# Side-chain replacements in a minibinder against DarP

The target was the dual-action ribosomal maturation protein DarP from Gammaproteobacteria.

Target sequence: MSDFDQYHDEDDLEFEKSKSQVKREMEALQALGRKLTELKPAQLKKVPMSEDLTHAIKESYNIRQNEAKRRHLQFIGKLMRAEDAEAIQFAIDQFDSSSQRYAQELHQMESWRDRLISGGNDVLSNFISDNPDTDVQHLRALVRNAKKDHDQQKNTGAGKKLFQYIRTITQDIE

Starting binder sequence: MTLEEMYIALINMNKEELMEALRKFRRELRALEDAGRAGSEEAEETRAIIRRIKQYLEAFPDSEEVAYLLAQ

Here is the predicted structure of the unmutated complex.
Amino acid sequence: MSDFDQYHDEDDLEFEKSKSQVKREMEALQALGRKLTELKPAQLKKVPMSEDLTHAIKESYNIRQNEAKRRHLQFIGKLMRAEDAEAIQFAIDQFDSSSQRYAQELHQMESWRDRLISGGNDVLSNFISDNPDTDVQHLRALVRNAKKDHDQQKNTGAGKKLFQYIRTITQDIE
Amino acid sequence: MTLEEMYIALINMNKEELMEALRKFRRELRALEDAGRAGSEEAEETRAIIRRIKQYLEAFPDSEEVAYLLAQ
Repeated sequence: MSDFDQYHDEDDLEFEKSKSQVKREMEALQALGRKLTELKPAQLKKVPMSEDLTHAIKESYNIRQNEAKRRHLQFIGKLMRAEDAEAIQFAIDQFDSSSQRYAQELHQMESWRDRLISGGNDVLSNFISDNPDTDVQHLRALVRNAKKDHDQQKNTGAGKKLFQYIRTITQDIE
Repeated sequence: MTLEEMYIALINMNKEELMEALRKFRRELRALEDAGRAGSEEAEETRAIIRRIKQYLEAFPDSEEVAYLLAQ
């Protein structure tokens, strides 16, 4: 098409946008800009953006009033029009994927700890089957001590030691 | 006051303060131009401040007084 048509029919075509399309695109740029203002400074450094946008993002850190914040976000949204929004979105997506994956890994390790504390030899056998490099005697001792803390409602740190060993075994750090 | 300090001050202004700031900095720019200093660093900074104020005033699209002021 071209114009669509650079080849095509006409005009209204792929190169003209409705008012609704323009509004959605501006709202997407504002949403992306807002997400940048919520990043930690270490994350912000990894995003490919202009110095002007970087300064505007940093200006937002000390805004207290909702009206001023909304107004400044509108300004940031306009600056976003000059940026490579796809590259910015890609960088932000890498943070979300890493964060979600890390949270899932933590949840799985906590799940193993809790099941080993509350479960019997079947749970222990399942862990060893999934993780053949496990030192079985060491694991049994860690589980026994963590069960003792749990049963006595004490905190000697045994649950933490069990978690750290699970982390060592499951993360291939050994 | 540095340009960065001025931007931080503008962020915290309300509508009425922004309007008065726009009138003030337009007068300052006119004075610089009348003195033959339109190309000076002071004039460039004043133009930058005016641009930022105008951007913030766009957040008041229903205000006729803001619309009149921006049209000047």

All structures and binding effects were computed rather than measured.

## N12D

By the model's reckoning, N12D made a far weaker binder than the starting template. Asn12, in the binder's first helix, had only grazed target Arg71, and the mutant could not be placed reliably. Aspartate resembles asparagine in size, which implicated the added charge or the lost hydrogen-bond donor, but that faint contact did not explain the loss.

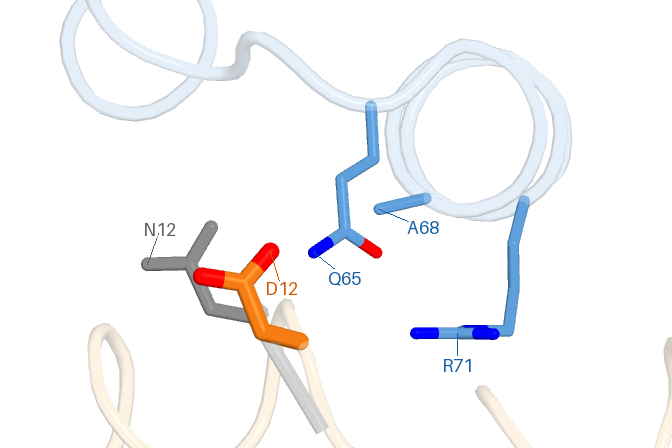
N12D near target Gln65, Ala68 and Arg71, with the old side chain gray, the new one orange and target residues blue. In every panel, a dashed line is a polar contact in that particular model; the text goes by what most predictions agree on, which may be fewer bonds.

## F60R

The prediction for F60R was much weaker binding. Binder loop residue Phe60 had brushed target Glu67 and Arg71, whereas the mutant had no dependable pose. Arginine might have paired with the glutamate, but repulsion from Arg71 or loss of the ring perhaps mattered more.

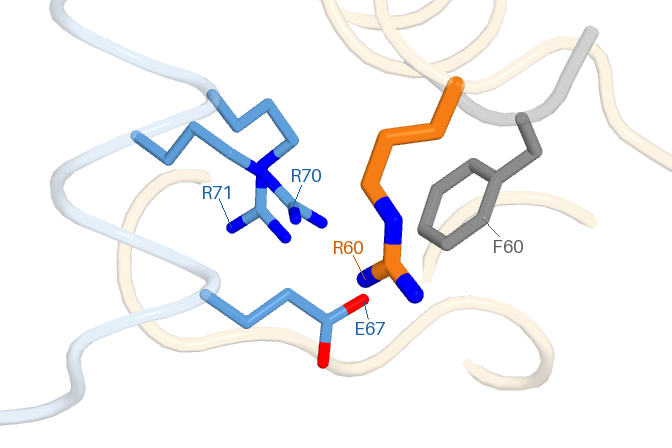
F60R laid onto the template's pose, beside target Glu67, Arg70 and Arg71.

## I11D/E58Y/A59Q

Checked in silico, I11D/E58Y/A59Q looked like a severe downgrade. Binder Ile11, in helix 1, had packed against target Glu59, Ile63 and His72. In binder helix 3, Glu58 had formed a salt bridge with target Lys78, and Ala59 had rested on target Arg71. No convincing complex remained. Burying an acid near Glu59 was a plausible cause, although the replacements were not separated.

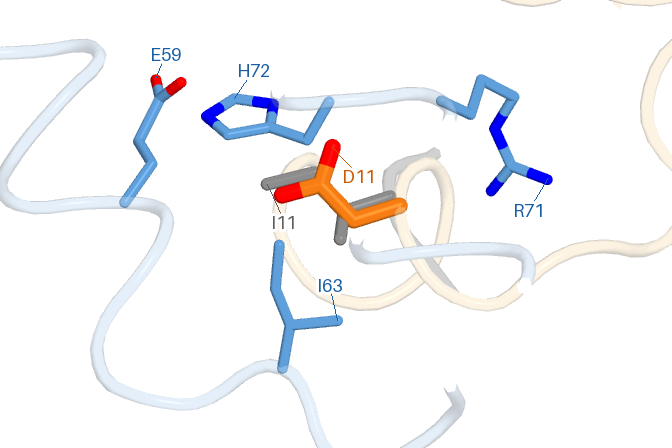
I11D laid onto the template's pose, among target Glu59, Ile63, Arg71 and His72.

## Q55D

The model rated the Q55D mutant a stronger binder than the template. Gln55, in binder helix 3, had packed against target Phe75. Aspartate kept that contact and added packing and a salt bridge with target Lys78. Charge complementarity probably explained the gain, and this mutant became the template.

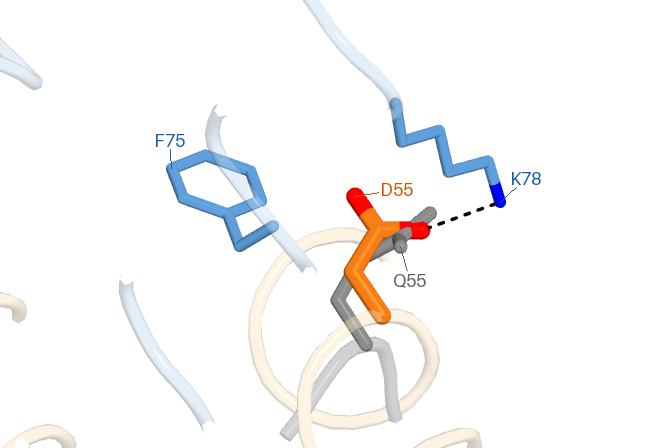
Q55D beside target Phe75 and Lys78.

## L18E

L18E was predicted to weaken binding greatly. Leu18, in binder helix 2, had lain against target Arg71, but glutamate left the pose uncertain despite offering an opposite charge. The leucine may have supplied nonpolar packing that supported the interface or the binder's own fold.

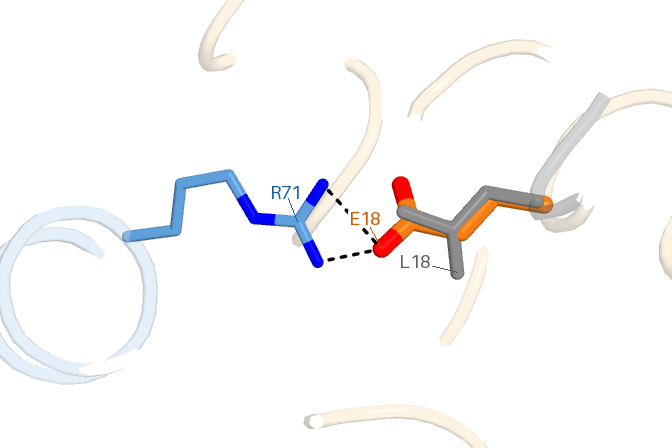
L18E beside target Arg71.

## N12R/R52Y/Y56D

In silico, N12R/R52Y/Y56D appeared to be a major setback. In binder helix 3, Arg52 had formed a salt bridge with target Glu59 and leaned on Phe75. Binder Tyr56 had packed against target Arg71, His72 and Phe75 and hydrogen-bonded to the histidine. The mutant had no reliable pose, plausibly because these interactions were lost, though the arginine at binder position 12 could also have contributed.

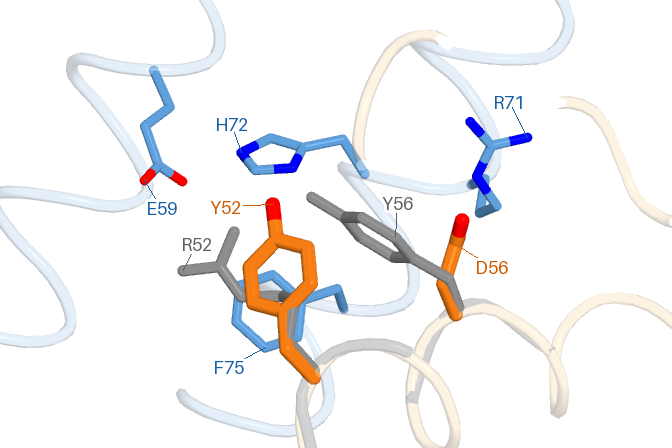
Y56D and R52Y laid onto the template's pose, with target Glu59, Arg71, His72 and Phe75.

## R52D

As modelled, the R52D mutant bound far more weakly than the template. The binder adopted a different pose, in which Asp52 formed a salt bridge with target Lys23 instead of contacting Glu59 and Phe75. Charge reversal had presumably turned attraction to Glu59 into repulsion.

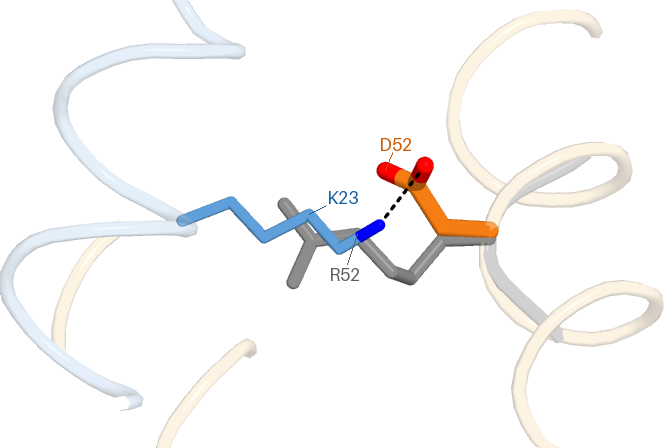
R52D with target Lys23, the template laid onto the mutant's pose.

## R52V

According to the prediction, R52V made binding much weaker. No trustworthy pose emerged. Valine could not repel target Glu59 as an acid would, which suggested that losing the arginine's positive charge and its reach toward target Phe75 was damaging enough.

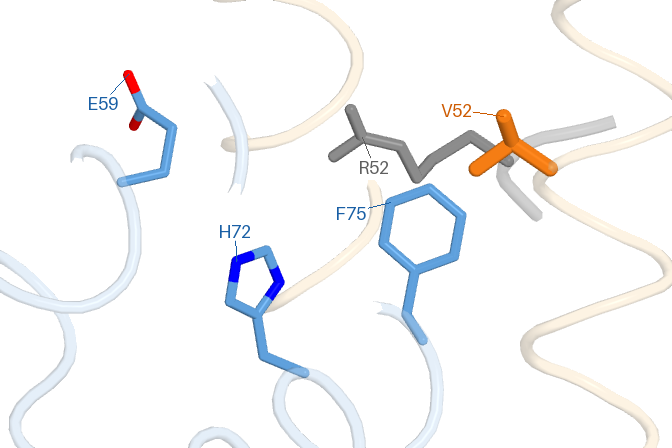
R52V near target Glu59, His72 and Phe75.

## I11Y

Evaluated computationally, I11Y looked like a steep downgrade. Binder Ile11 had fitted among target Glu59, Ile63 and His72, with a backbone hydrogen bond to Arg71. The mutant could not be positioned with confidence, possibly because the ring was too bulky for this space.

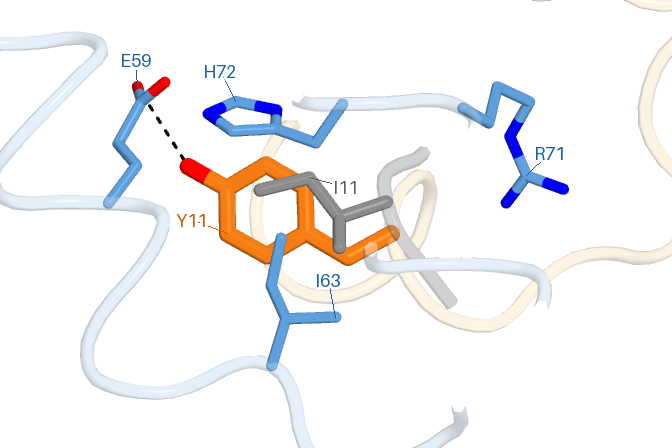
I11Y among target Glu59, Ile63, Arg71 and His72.

## E4R

By the model's estimate, the E4R mutant bound about as well as the template. Glu4, in binder helix 1, had made no consistent target contact. Arginine packed against target His55 and hydrogen-bonded to it, while binder Ile8 gained contact with target Glu59. These seemingly peripheral additions brought no clear benefit, and E4R was not kept.

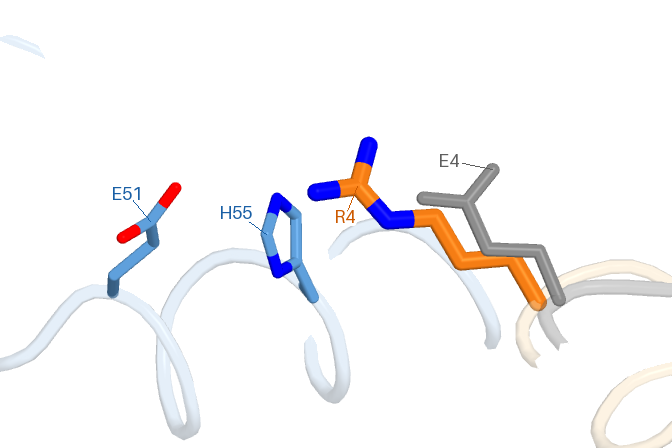
E4R near target Glu51 and His55.

## D55V

The calculation indicated that D55V would weaken binding. Valine still packed against target Phe75 and Lys78 but could not form the salt bridge. Elsewhere, target Arg71 gained packing from binder Phe60 and lost it from Leu18. Together with Q55D, this pointed to negative charge as the useful feature at position 55, and the template kept its aspartate.

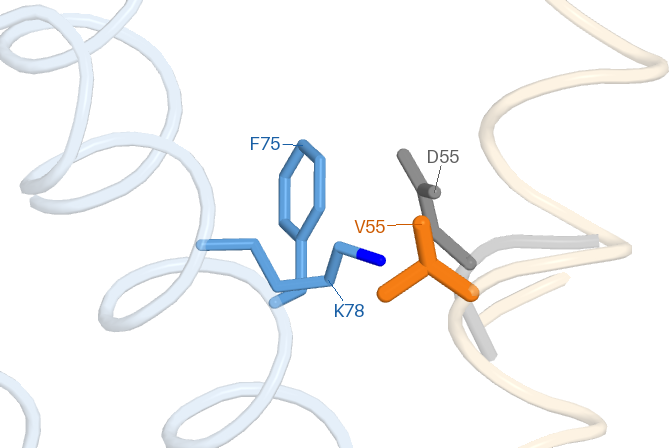
D55V beside target Phe75 and Lys78.

## I11A

Checked in silico, I11A looked like an upgrade. Alanine retained packing on target Ile63 and the backbone hydrogen bond to Arg71, while giving up Glu59 and His72. Binder Tyr7 and Ile8 now packed against target Glu59, and Ile8 also reached target Asn62. A smaller side chain may have let helix 1 settle closer, consistent with the tyrosine result. I11A joined Q55D in the template.

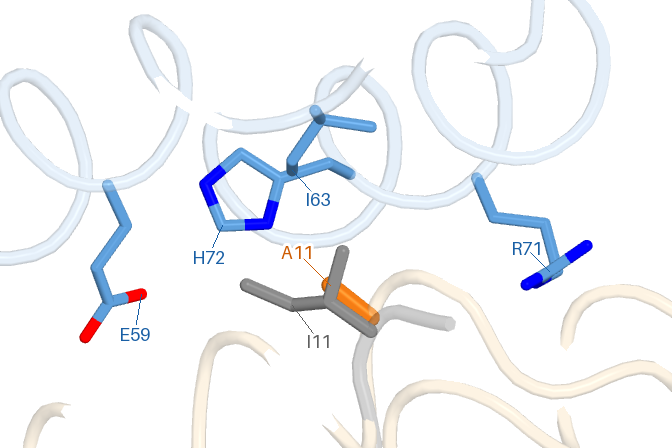
I11A among target Glu59, Ile63, Arg71 and His72.

## I8F/R52F/Y56K

The model judged I8F/R52F/Y56K a far weaker binder than the template. It found no dependable complex. The replacements enlarged binder residue 8 beside target Glu59 and Asn62, removed the charge paired with Glu59, and took away the ring lying against target His72 and Phe75. Any of these could have been responsible.

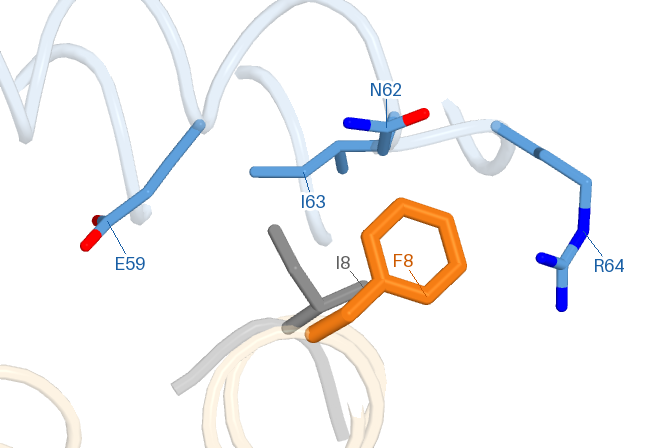
I8F laid onto the template's pose, near target Glu59, Asn62, Ile63 and Arg64.

## R52Y

R52Y alone was predicted to make binding much weaker. The pose again became uncertain. Tyrosine could in principle have packed against target Phe75, but a neutral ring apparently could not substitute for the salt bridge to Glu59.

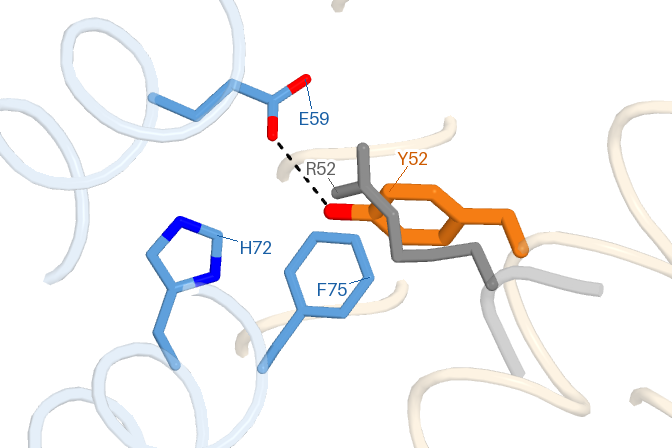
R52Y near target Glu59, His72 and Phe75.

## L18I/R52K/F60I

In the computed comparison, L18I/R52K/F60I was a large step backward. No reliable pose was found. Lysine preserved the charge facing target Glu59 but lacked arginine's reach and flat guanidinium group. Binder Leu18 and Phe60, both beside target Arg71, changed too, so lysine could not be singled out.

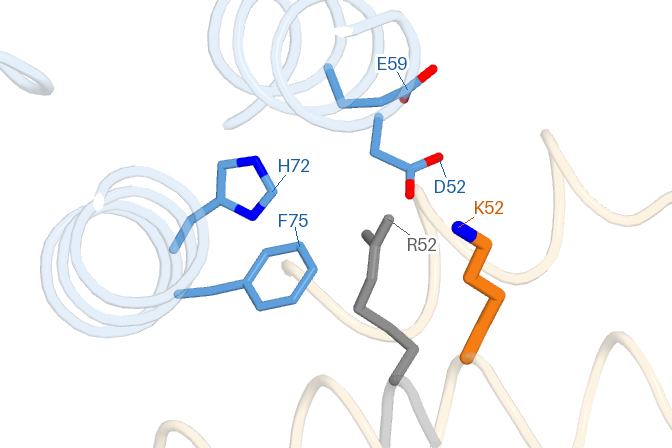
R52K near target Asp52, Glu59, His72 and Phe75.

## Y7F/I8Q/F60Y

By the model's reckoning, Y7F/I8Q/F60Y made a stronger binder than the template. Binder Phe7 retained only a glancing contact with target Glu59, and Gln8 exchanged isoleucine's packing for a hydrogen bond to the Glu59 backbone. Binder Tyr60 kept a ring against target Arg71 and added hydrogen bonds to Glu67 and Arg71, plausibly through its hydroxyl.

Elsewhere, binder Asn12 gained hydrogen bonds to the target backbone at Asn62 and Arg64, and binder Leu18 regained its packing on Arg71. The richer polar network probably helped, although no replacement could be credited individually. All three were carried forward.

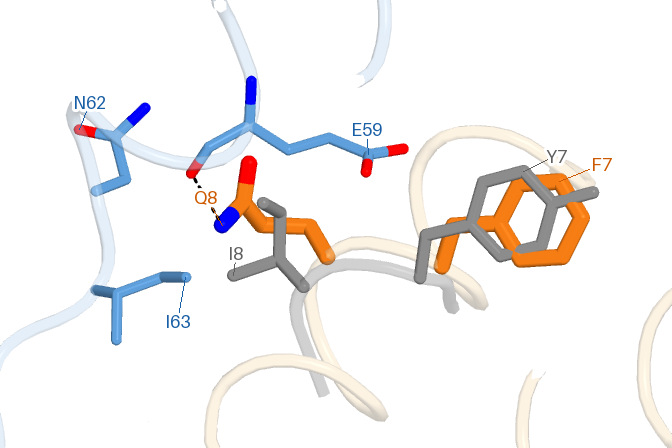
I8Q and Y7F near target Glu59, Asn62 and Ile63.

## L10Q/N14K/A59E

The prediction for L10Q/N14K/A59E was far weaker binding. In the binder, Leu10 of helix 1 and Asn14 of the following loop had skimmed target Arg71, while Ala59 had packed against it. The mutant had no convincing pose. Crowding by glutamate, repulsion from lysine and lost leucine packing were all possible causes.

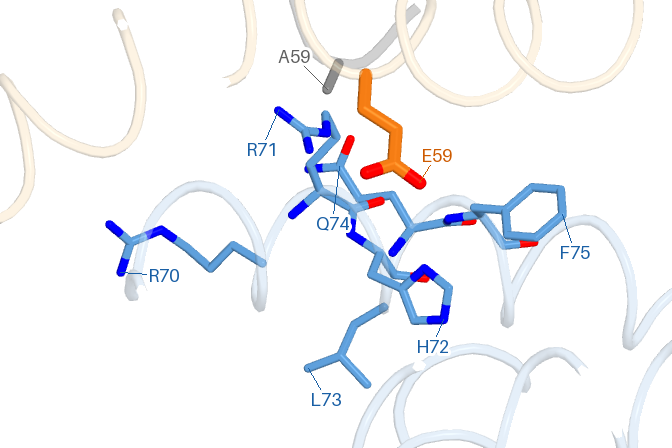
A59E laid onto the template's pose, beside target residues Arg70 through Phe75.

## Y7F/I8Q/I11A/Q55D/F60Y

The best design combined these replacements and was predicted to bind far better than the starting binder, with a confidently modelled interface.

Final binder sequence: MTLEEMFQALANMNKEELMEALRKFRRELRALEDAGRAGSEEAEETRAIIRRIKDYLEAYPDSEEVAYLLAQ

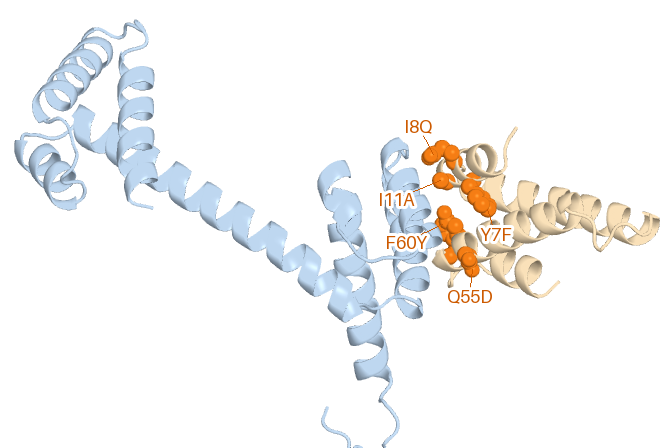
The whole final complex, with the target pale blue, the binder pale orange and the replaced side chains as orange spheres.

The predictions favored complementary charges flanking an aromatic contact on binder helix 3: Arg52 for target Glu59, Asp55 and Glu58 for target Lys78, and Tyr56 against target His72 and Phe75. Single replacements supported the choices at 52 and 55, whereas the case for 56 and 58 rested on contacts and combined mutants.

On helix 1, they favored a small residue at 11 against target Ile63, with amides at 8 and 12 hydrogen-bonding to the target backbone. Target Arg71 was held by the backbone of binder Ala11 and Met13, by nonpolar Leu18 and Ala59, and by aromatic Tyr60. Gln8 and Tyr60 were supported only as part of a group.

The changes to avoid, on these predictions, were bulk at binder position 11, loss of Arg52 or the charge at 55, and new charges close to target Arg71, where even acids at 12 and 18 fared poorly.